Interviewer: What surface of the target does the binder cover?

Designer: A long, mostly helical stretch of a mitochondrial pentatricopeptide repeat-containing protein from Lamiales, where hydrophobic patches lie among lysines and arginines. The 63-residue minibinder lays three helices against it. All structures and effects here come from computed predictions of the interface, not measurements.

Interviewer: The target sequence is: MEGKKIKPNFTSFATVIAGFYMEEKHGDVGKIMNLMKKHRVKPVIRIYNLRIKILCKLGRSEEARALLGEFVSKGIKPNGVTYRNLIYGFCREGKLEVAKGLFEEMAGKGLEPERVCYFTLVLFLVKGGDFEAARDVCRECMVKGWVPYMTTVKPLVSGLVGIRKVDDAREIIRHVKEKFQRNRDK

The starting binder is: MKDIEKIKKELKELEDELFNNHPLYVLAEKFYFKLLKKWSSVDGFEFEDEIDEKLKKLLDQIK

The predicted pose of the binder on its target:
Amino acid sequence: MEGKKIKPNFTSFATVIAGFYMEEKHGDVGKIMNLMKKHRVKPVIRIYNLRIKILCKLGRSEEARALLGEFVSKGIKPNGVTYRNLIYGFCREGKLEVAKGLFEEMAGKGLEPERVCYFTLVLFLVKGGDFEAARDVCRECMVKGWVPYMTTVKPLVSGLVGIRKVDDAREIIRHVKEKFQRNRDK
Amino acid sequence: MKDIEKIKKELKELEDELFNNHPLYVLAEKFYFKLLKKWSSVDGFEFEDEIDEKLKKLLDQIK
Repeated sequence: MEGKKIKPNFTSFATVIAGFYMEEKHGDVGKIMNLMKKHRVKPVIRIYNLRIKILCKLGRSEEARALLGEFVSKGIKPNGVTYRNLIYGFCREGKLEVAKGLFEEMAGKGLEPERVCYFTLVLFLVKGGDFEAARDVCRECMVKGWVPYMTTVKPLVSGLVGIRKVDDAREIIRHVKEKFQRNRDK
Repeated sequence: MKDIEKIKKELKELEDELFNNHPLYVLAEKFYFKLLKKWSSVDGFEFEDEIDEKLKKLLDQIK
């Protein structure tokens, strides 16, 4: 007879929502979203970011992009986490032009891409063999004072040499040396 | 070909310099790739934001 209502937390709703996506029961996600509103579970942006992340991890990044359109239409502002998940999702799916477009869209909205976004985009452009685009993003990264890791730099340099862009490869090596030489001197 | 061998040598020297003399950089690289590996796993949906914050703090230490 105890009419005690359990107040679920964000983790409880996130677990149920992840389960529904894994079983492709999207209608049930809508019911959970309504239940979250009833229990005043915050923040709303965090649950939308979770839904985007799950779709991207399942290789369904185009559906995640459509979901971004939905929550923007509801007046919810996307943040850096929103774009990071979309960029990584499209990178994993080999849709690197879309990922680069989202990267540019992020910056155009005043959401300055973080170091991790640059590193991830360069990494996947290198993996996809687009060494010229990877060089261009790497240059932007270096202008901000950030240097990608050697696990990315080595294949980038090798790829640039392979397409006869030896001067570009040397520029990247020089920039890495200067970054750490300056820090070491201090 | 001589340019290629020069670049390979410079890359190796640079890699050794960073490994031996820049431990925060080496640690940040390992944590970054651990983060990517966890992100690509379907098992860890709920808690990756905490890992992201830890990586951001570490990256801030290496400027």

Does the binder hold on less or more avidly with the mutations Y32M and D60E?

Designer: Far less avidly, by prediction. In helix 2, methionine keeps Y32's packing against target V116, F119 and Y149 but loses its hydrogen bonds to target T120, which may explain the drop. D60E, in helix 3, gives up only a glancing contact with target R115.

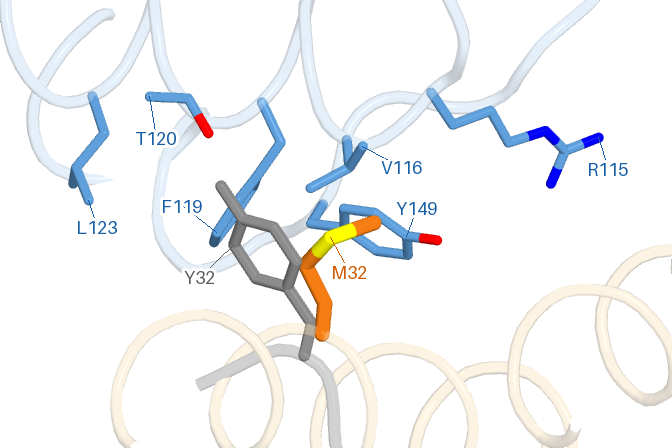
Y32M near target V116, F119, T120 and Y149, with the old side chain gray, the new one orange and target residues blue. Each close-up shows one of several predicted models, with close polar atoms joined by dashes; the text follows the consensus of the predictions, so the two can differ.

Interviewer: What is your verdict on L11R with L59M: help, hindrance or neither?

Designer: A large predicted hindrance, with no reliable placement of the binder. Originally, L11 in helix 1 rests against target K154 and V157, and L59 in helix 3 against target R115. Arginine plausibly suits a greasy site beside a lysine poorly.

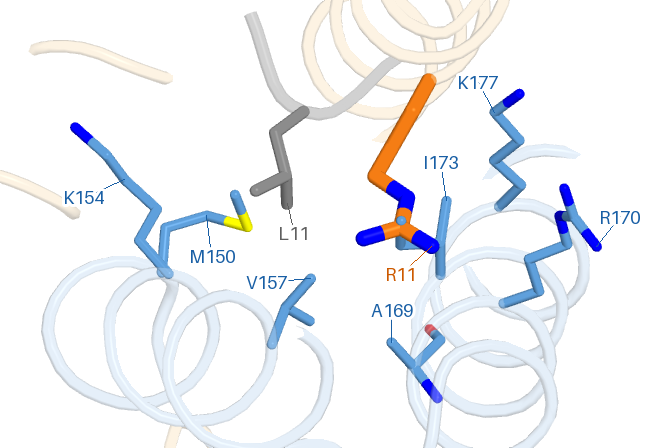
L11R laid onto the earlier pose, near target K154, V157 and I173.

Interviewer: Should I prioritize Y25E with W39L?

Designer: No, predicted binding falls sharply, and the pose is uncertain. In helix 2, Y25 ordinarily meets target Y149, M150 and F180, while W39 lies against target K57, N85, Y88 and R92. Removing both rings probably sacrifices broad packing surfaces.

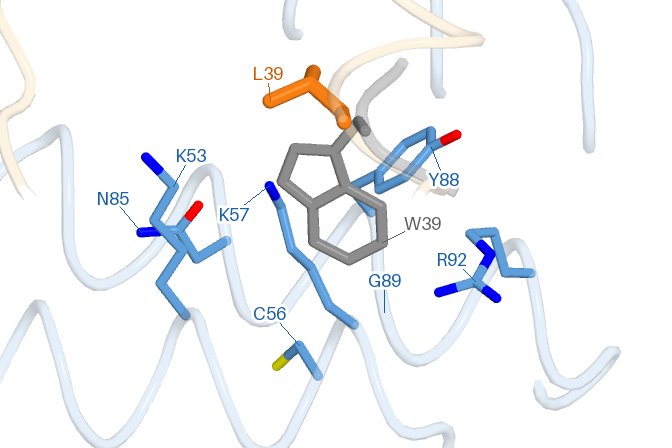
W39L near target K57, N85, Y88 and R92.

Interviewer: Is E10F with F45V a gain-of-binding design?

Designer: No, it is predicted to lose heavily, with no trustworthy pose. E10F removes the helix 1 charge that pairs with target K177. In helix 3, valine may be too short to replace F45 against target A18, M22, I54 and K57.

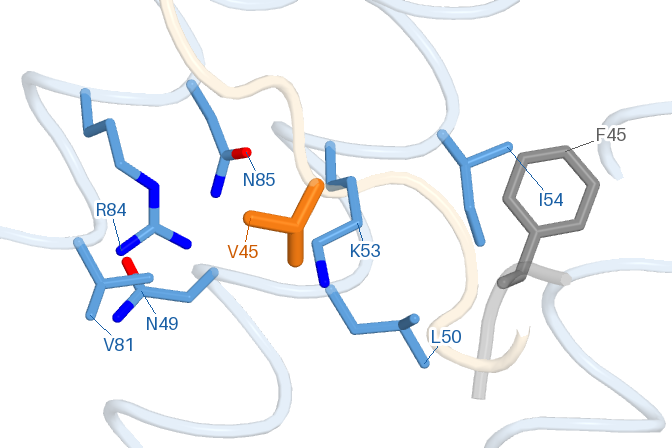
F45V laid onto the earlier pose, near target L50, K53 and I54.

Interviewer: Could L11M with E48D cost the binder some grip?

Designer: Yes, the modelled grip loosens. M11 reaches additional target residues, M150, V153 and I173, but in helix 3, D48 loses glutamate's salt bridges to target K53 and K57. Aspartate has the same charge but apparently lacks the reach.

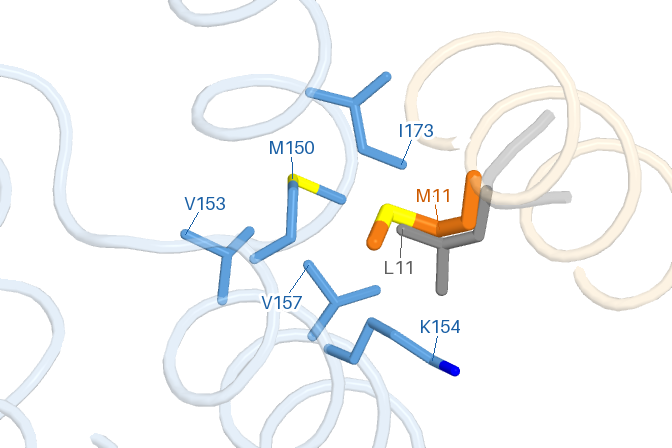
L11M among target M150, V153, K154, V157 and I173.

Interviewer: Does L14N with L59I bind less or more avidly than the best design so far?

Designer: Far less avidly, the prediction says, so the starting design stays. No dependable pose emerges. In helix 1, L14 nestles against target M150, V176 and K177, where polar asparagine is probably costly to bury. L59I also reshapes the side chain facing target R115.

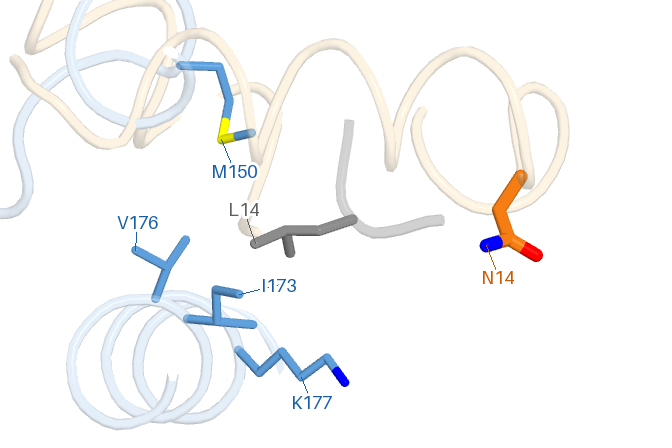
L14N laid onto the earlier pose, near target M150, V176 and K177.

Interviewer: Is L18I with D52E a help, a hindrance or neither?

Designer: A help to predicted binding, and both carry forward. In helix 1, I18 still touches target M150 and F180; in helix 3, E52 still pairs with target R84. Elsewhere, binder I7 and E10 gain target I173 while some other contacts disappear. A subtle reseating is possible, but the contacts don't clearly explain the gain.

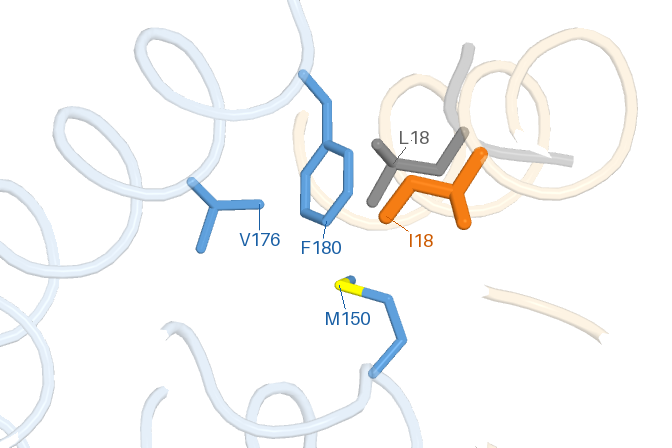
L18I beside target M150, V176 and F180.

Interviewer: Should adding E15N and E29R be a priority?

Designer: No, expected binding drops far below the best design so far, and the binder's position is unresolved. E15 in helix 1 normally pairs with target K154, and E29 in helix 2 hydrogen-bonds to target T151. Losing both acids and adding arginine probably suits this basic surface badly.

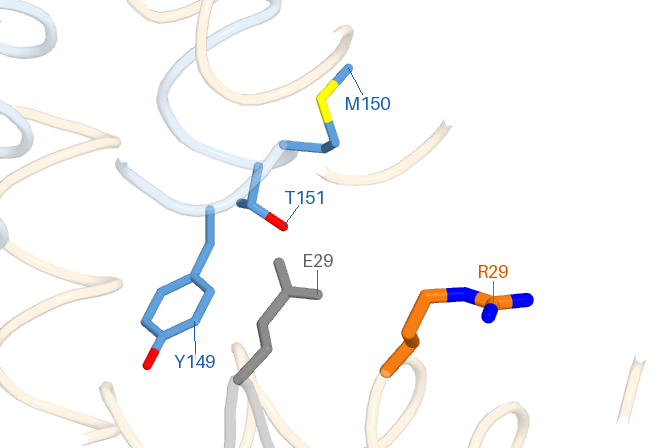
E29R laid onto the earlier pose, beside target Y149, M150 and T151.

Interviewer: Does E10T with V42I count as a gain?

Designer: No, a large computed loss, without a convincing pose. Threonine cannot reproduce E10's salt bridge to target K177. V42, in a binder loop, fits against target M22, K57 and L58, where isoleucine might crowd. Either mutation could be responsible.

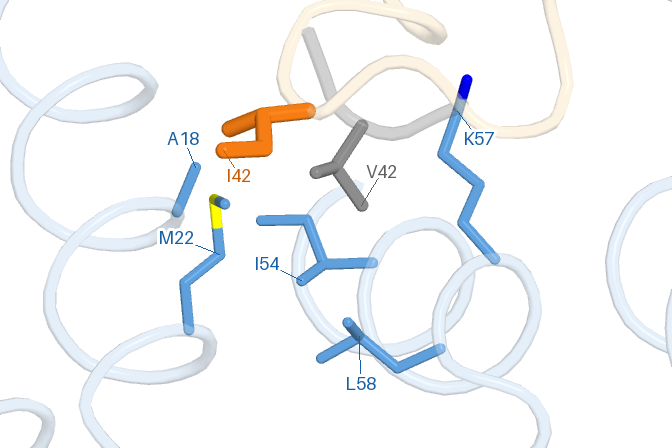
V42I laid onto the earlier pose, near target M22, K57 and L58.

Interviewer: Could W39Q with S41N weaken the grip?

Designer: Yes, it is predicted to loosen. W39 leans on target Y88, whereas glutamine only grazes the surface. In the adjoining loop, N41 loses serine's backbone hydrogen bond with target K57. Both losses may contribute.

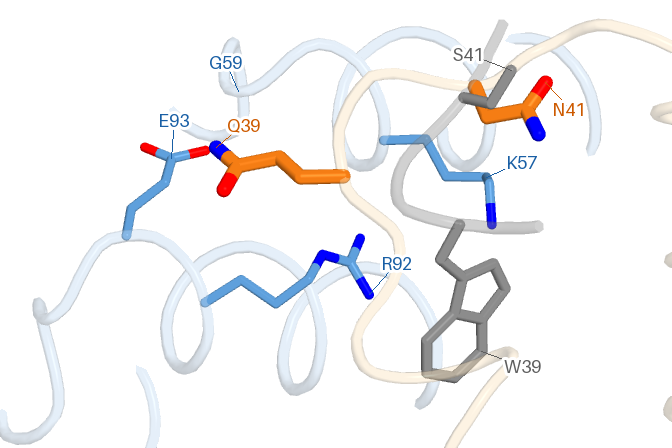
W39Q and S41N near target K57, R92 and E93, with the old binder laid onto the new pose.

Interviewer: Is binding less or more avid with E10A and E29D?

Designer: Less avid, as modelled. D29 preserves the packing against target Y149 and hydrogen bonds to target T151. A10 still touches target I173 but loses the salt bridge to target K177, making it the likelier cause.

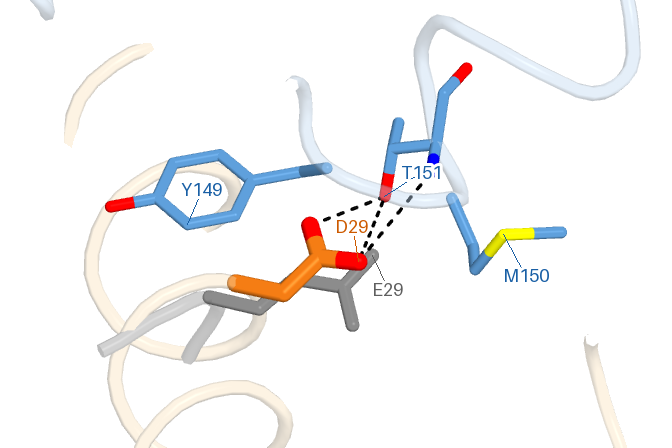
E29D beside target Y149, M150 and T151.

Interviewer: Your verdict on Y25E with L59K?

Designer: A major hindrance in the prediction. E25 stays against target Y149 and F180 but loses tyrosine's hydrogen bond to the backbone of target V147. K59 lets go of target R115, perhaps through charge repulsion, and binder E48 loses its salt bridges too.

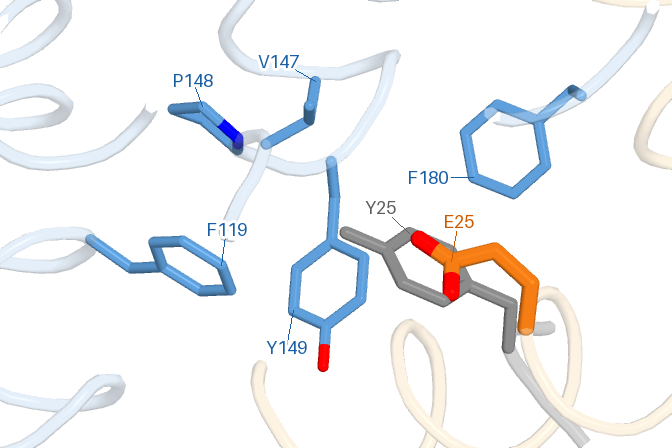
Y25E near target V147, Y149 and F180.

Interviewer: Should I put D49E with K56Y high among the binders to make?

Designer: Yes, predicted binding rises, and both helix 3 mutations are kept. In the preceding best design, K56 has no stable partner. Y56 packs against target E114 and V116 and hydrogen-bonds to target R84 and E114, as a ring with a hydroxyl can. D49E merely drops a faint contact with target K53, so tyrosine is the likelier contributor, though no design isolates it.

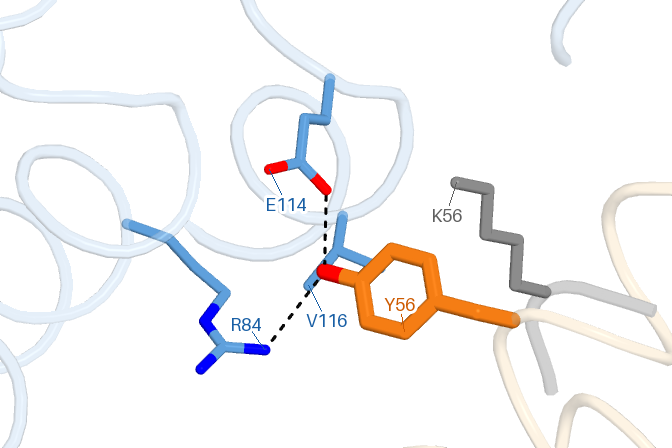
K56Y with target R84, E114 and V116.

Interviewer: Should I7L with W39F be considered a gain of binding?

Designer: No, it is predicted to lose a great deal against the best design so far. In helix 1, L7 keeps target I173 and adds target R170. F39 still packs around target Y88, but loses tryptophan's contact with target R84 and the backbone hydrogen bond with target R92. It gains other neighbors, so contacts alone don't explain so large a fall.

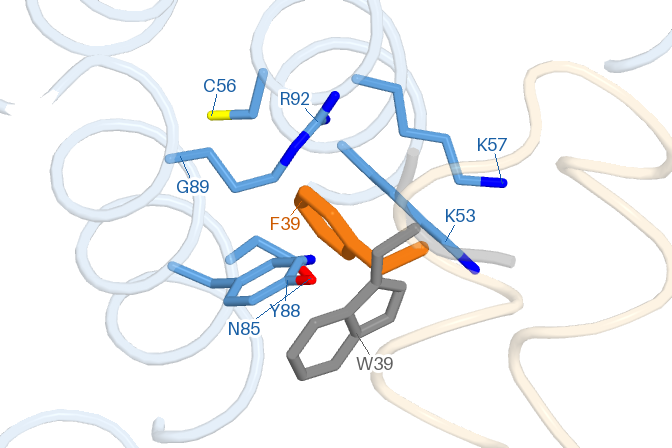
W39F near target C56, K57, N85, Y88 and R92.

Interviewer: Could I7L with E10T cost some grip?

Designer: Yes, the computed grip slackens. L7 again touches target R170 and I173, while T10 keeps target I173 but forfeits the salt bridge to target K177. That lost charge pair may matter, although both designs containing I7L also decline.

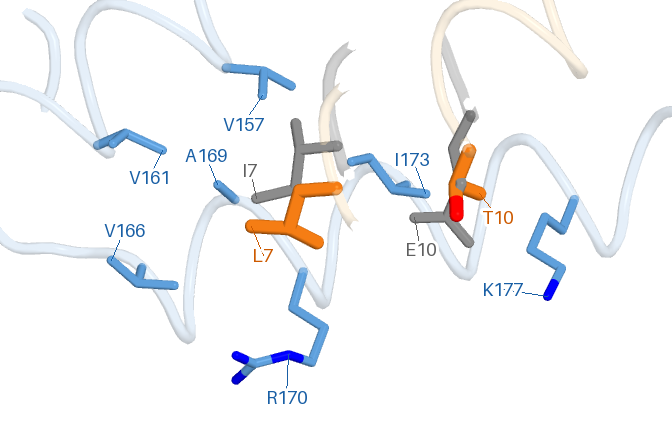
I7L and E10T near target R170, I173 and K177.

Interviewer: Which design comes out best overall?

Designer: The one carrying L18I, D49E, D52E and K56Y. Its predicted binding is far better than the starting design's, and its interface is modelled with confidence.

Its sequence is: MKDIEKIKKELKELEDEIFNNHPLYVLAEKFYFKLLKKWSSVDGFEFEEEIEEKLYKLLDQIK

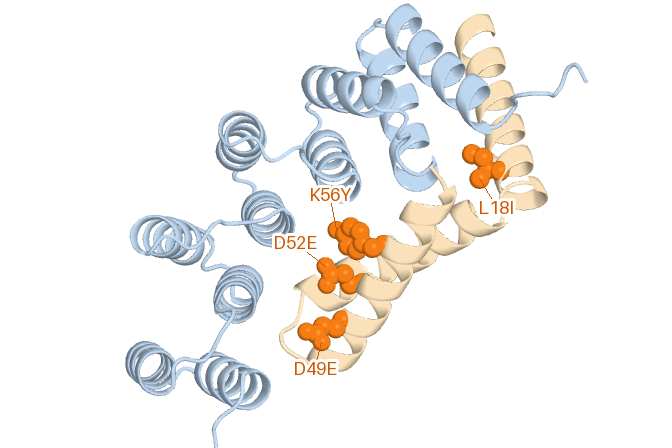
The whole final complex, with the target pale blue, the binder pale orange and side chains that differ from the start as orange spheres.

Interviewer: What does this target want from a binder?

Designer: The predictions favor hydrophobic packing flanked by acids, though paired mutations leave individual preferences tentative. Binder helix 1 offers aliphatic side chains at 7, 11, 14 and 18 to the patch around target M150, V157, I173 and F180. Helix 2 does best with tyrosines at 25 and 32 around target Y149, and tryptophan at 39 against target Y88. Helix 3 supplies phenylalanine at 45, tyrosine at 56 and leucine at 59. Binder glutamates at 10, 15, 48 and 52 meet the target's positive charges, and another at 29 hydrogen-bonds to target T151.

The predictions argue against putting charged or polar groups at the aliphatic positions, shrinking the aromatics, shortening binder E48, or removing the acids that face the target's lysines.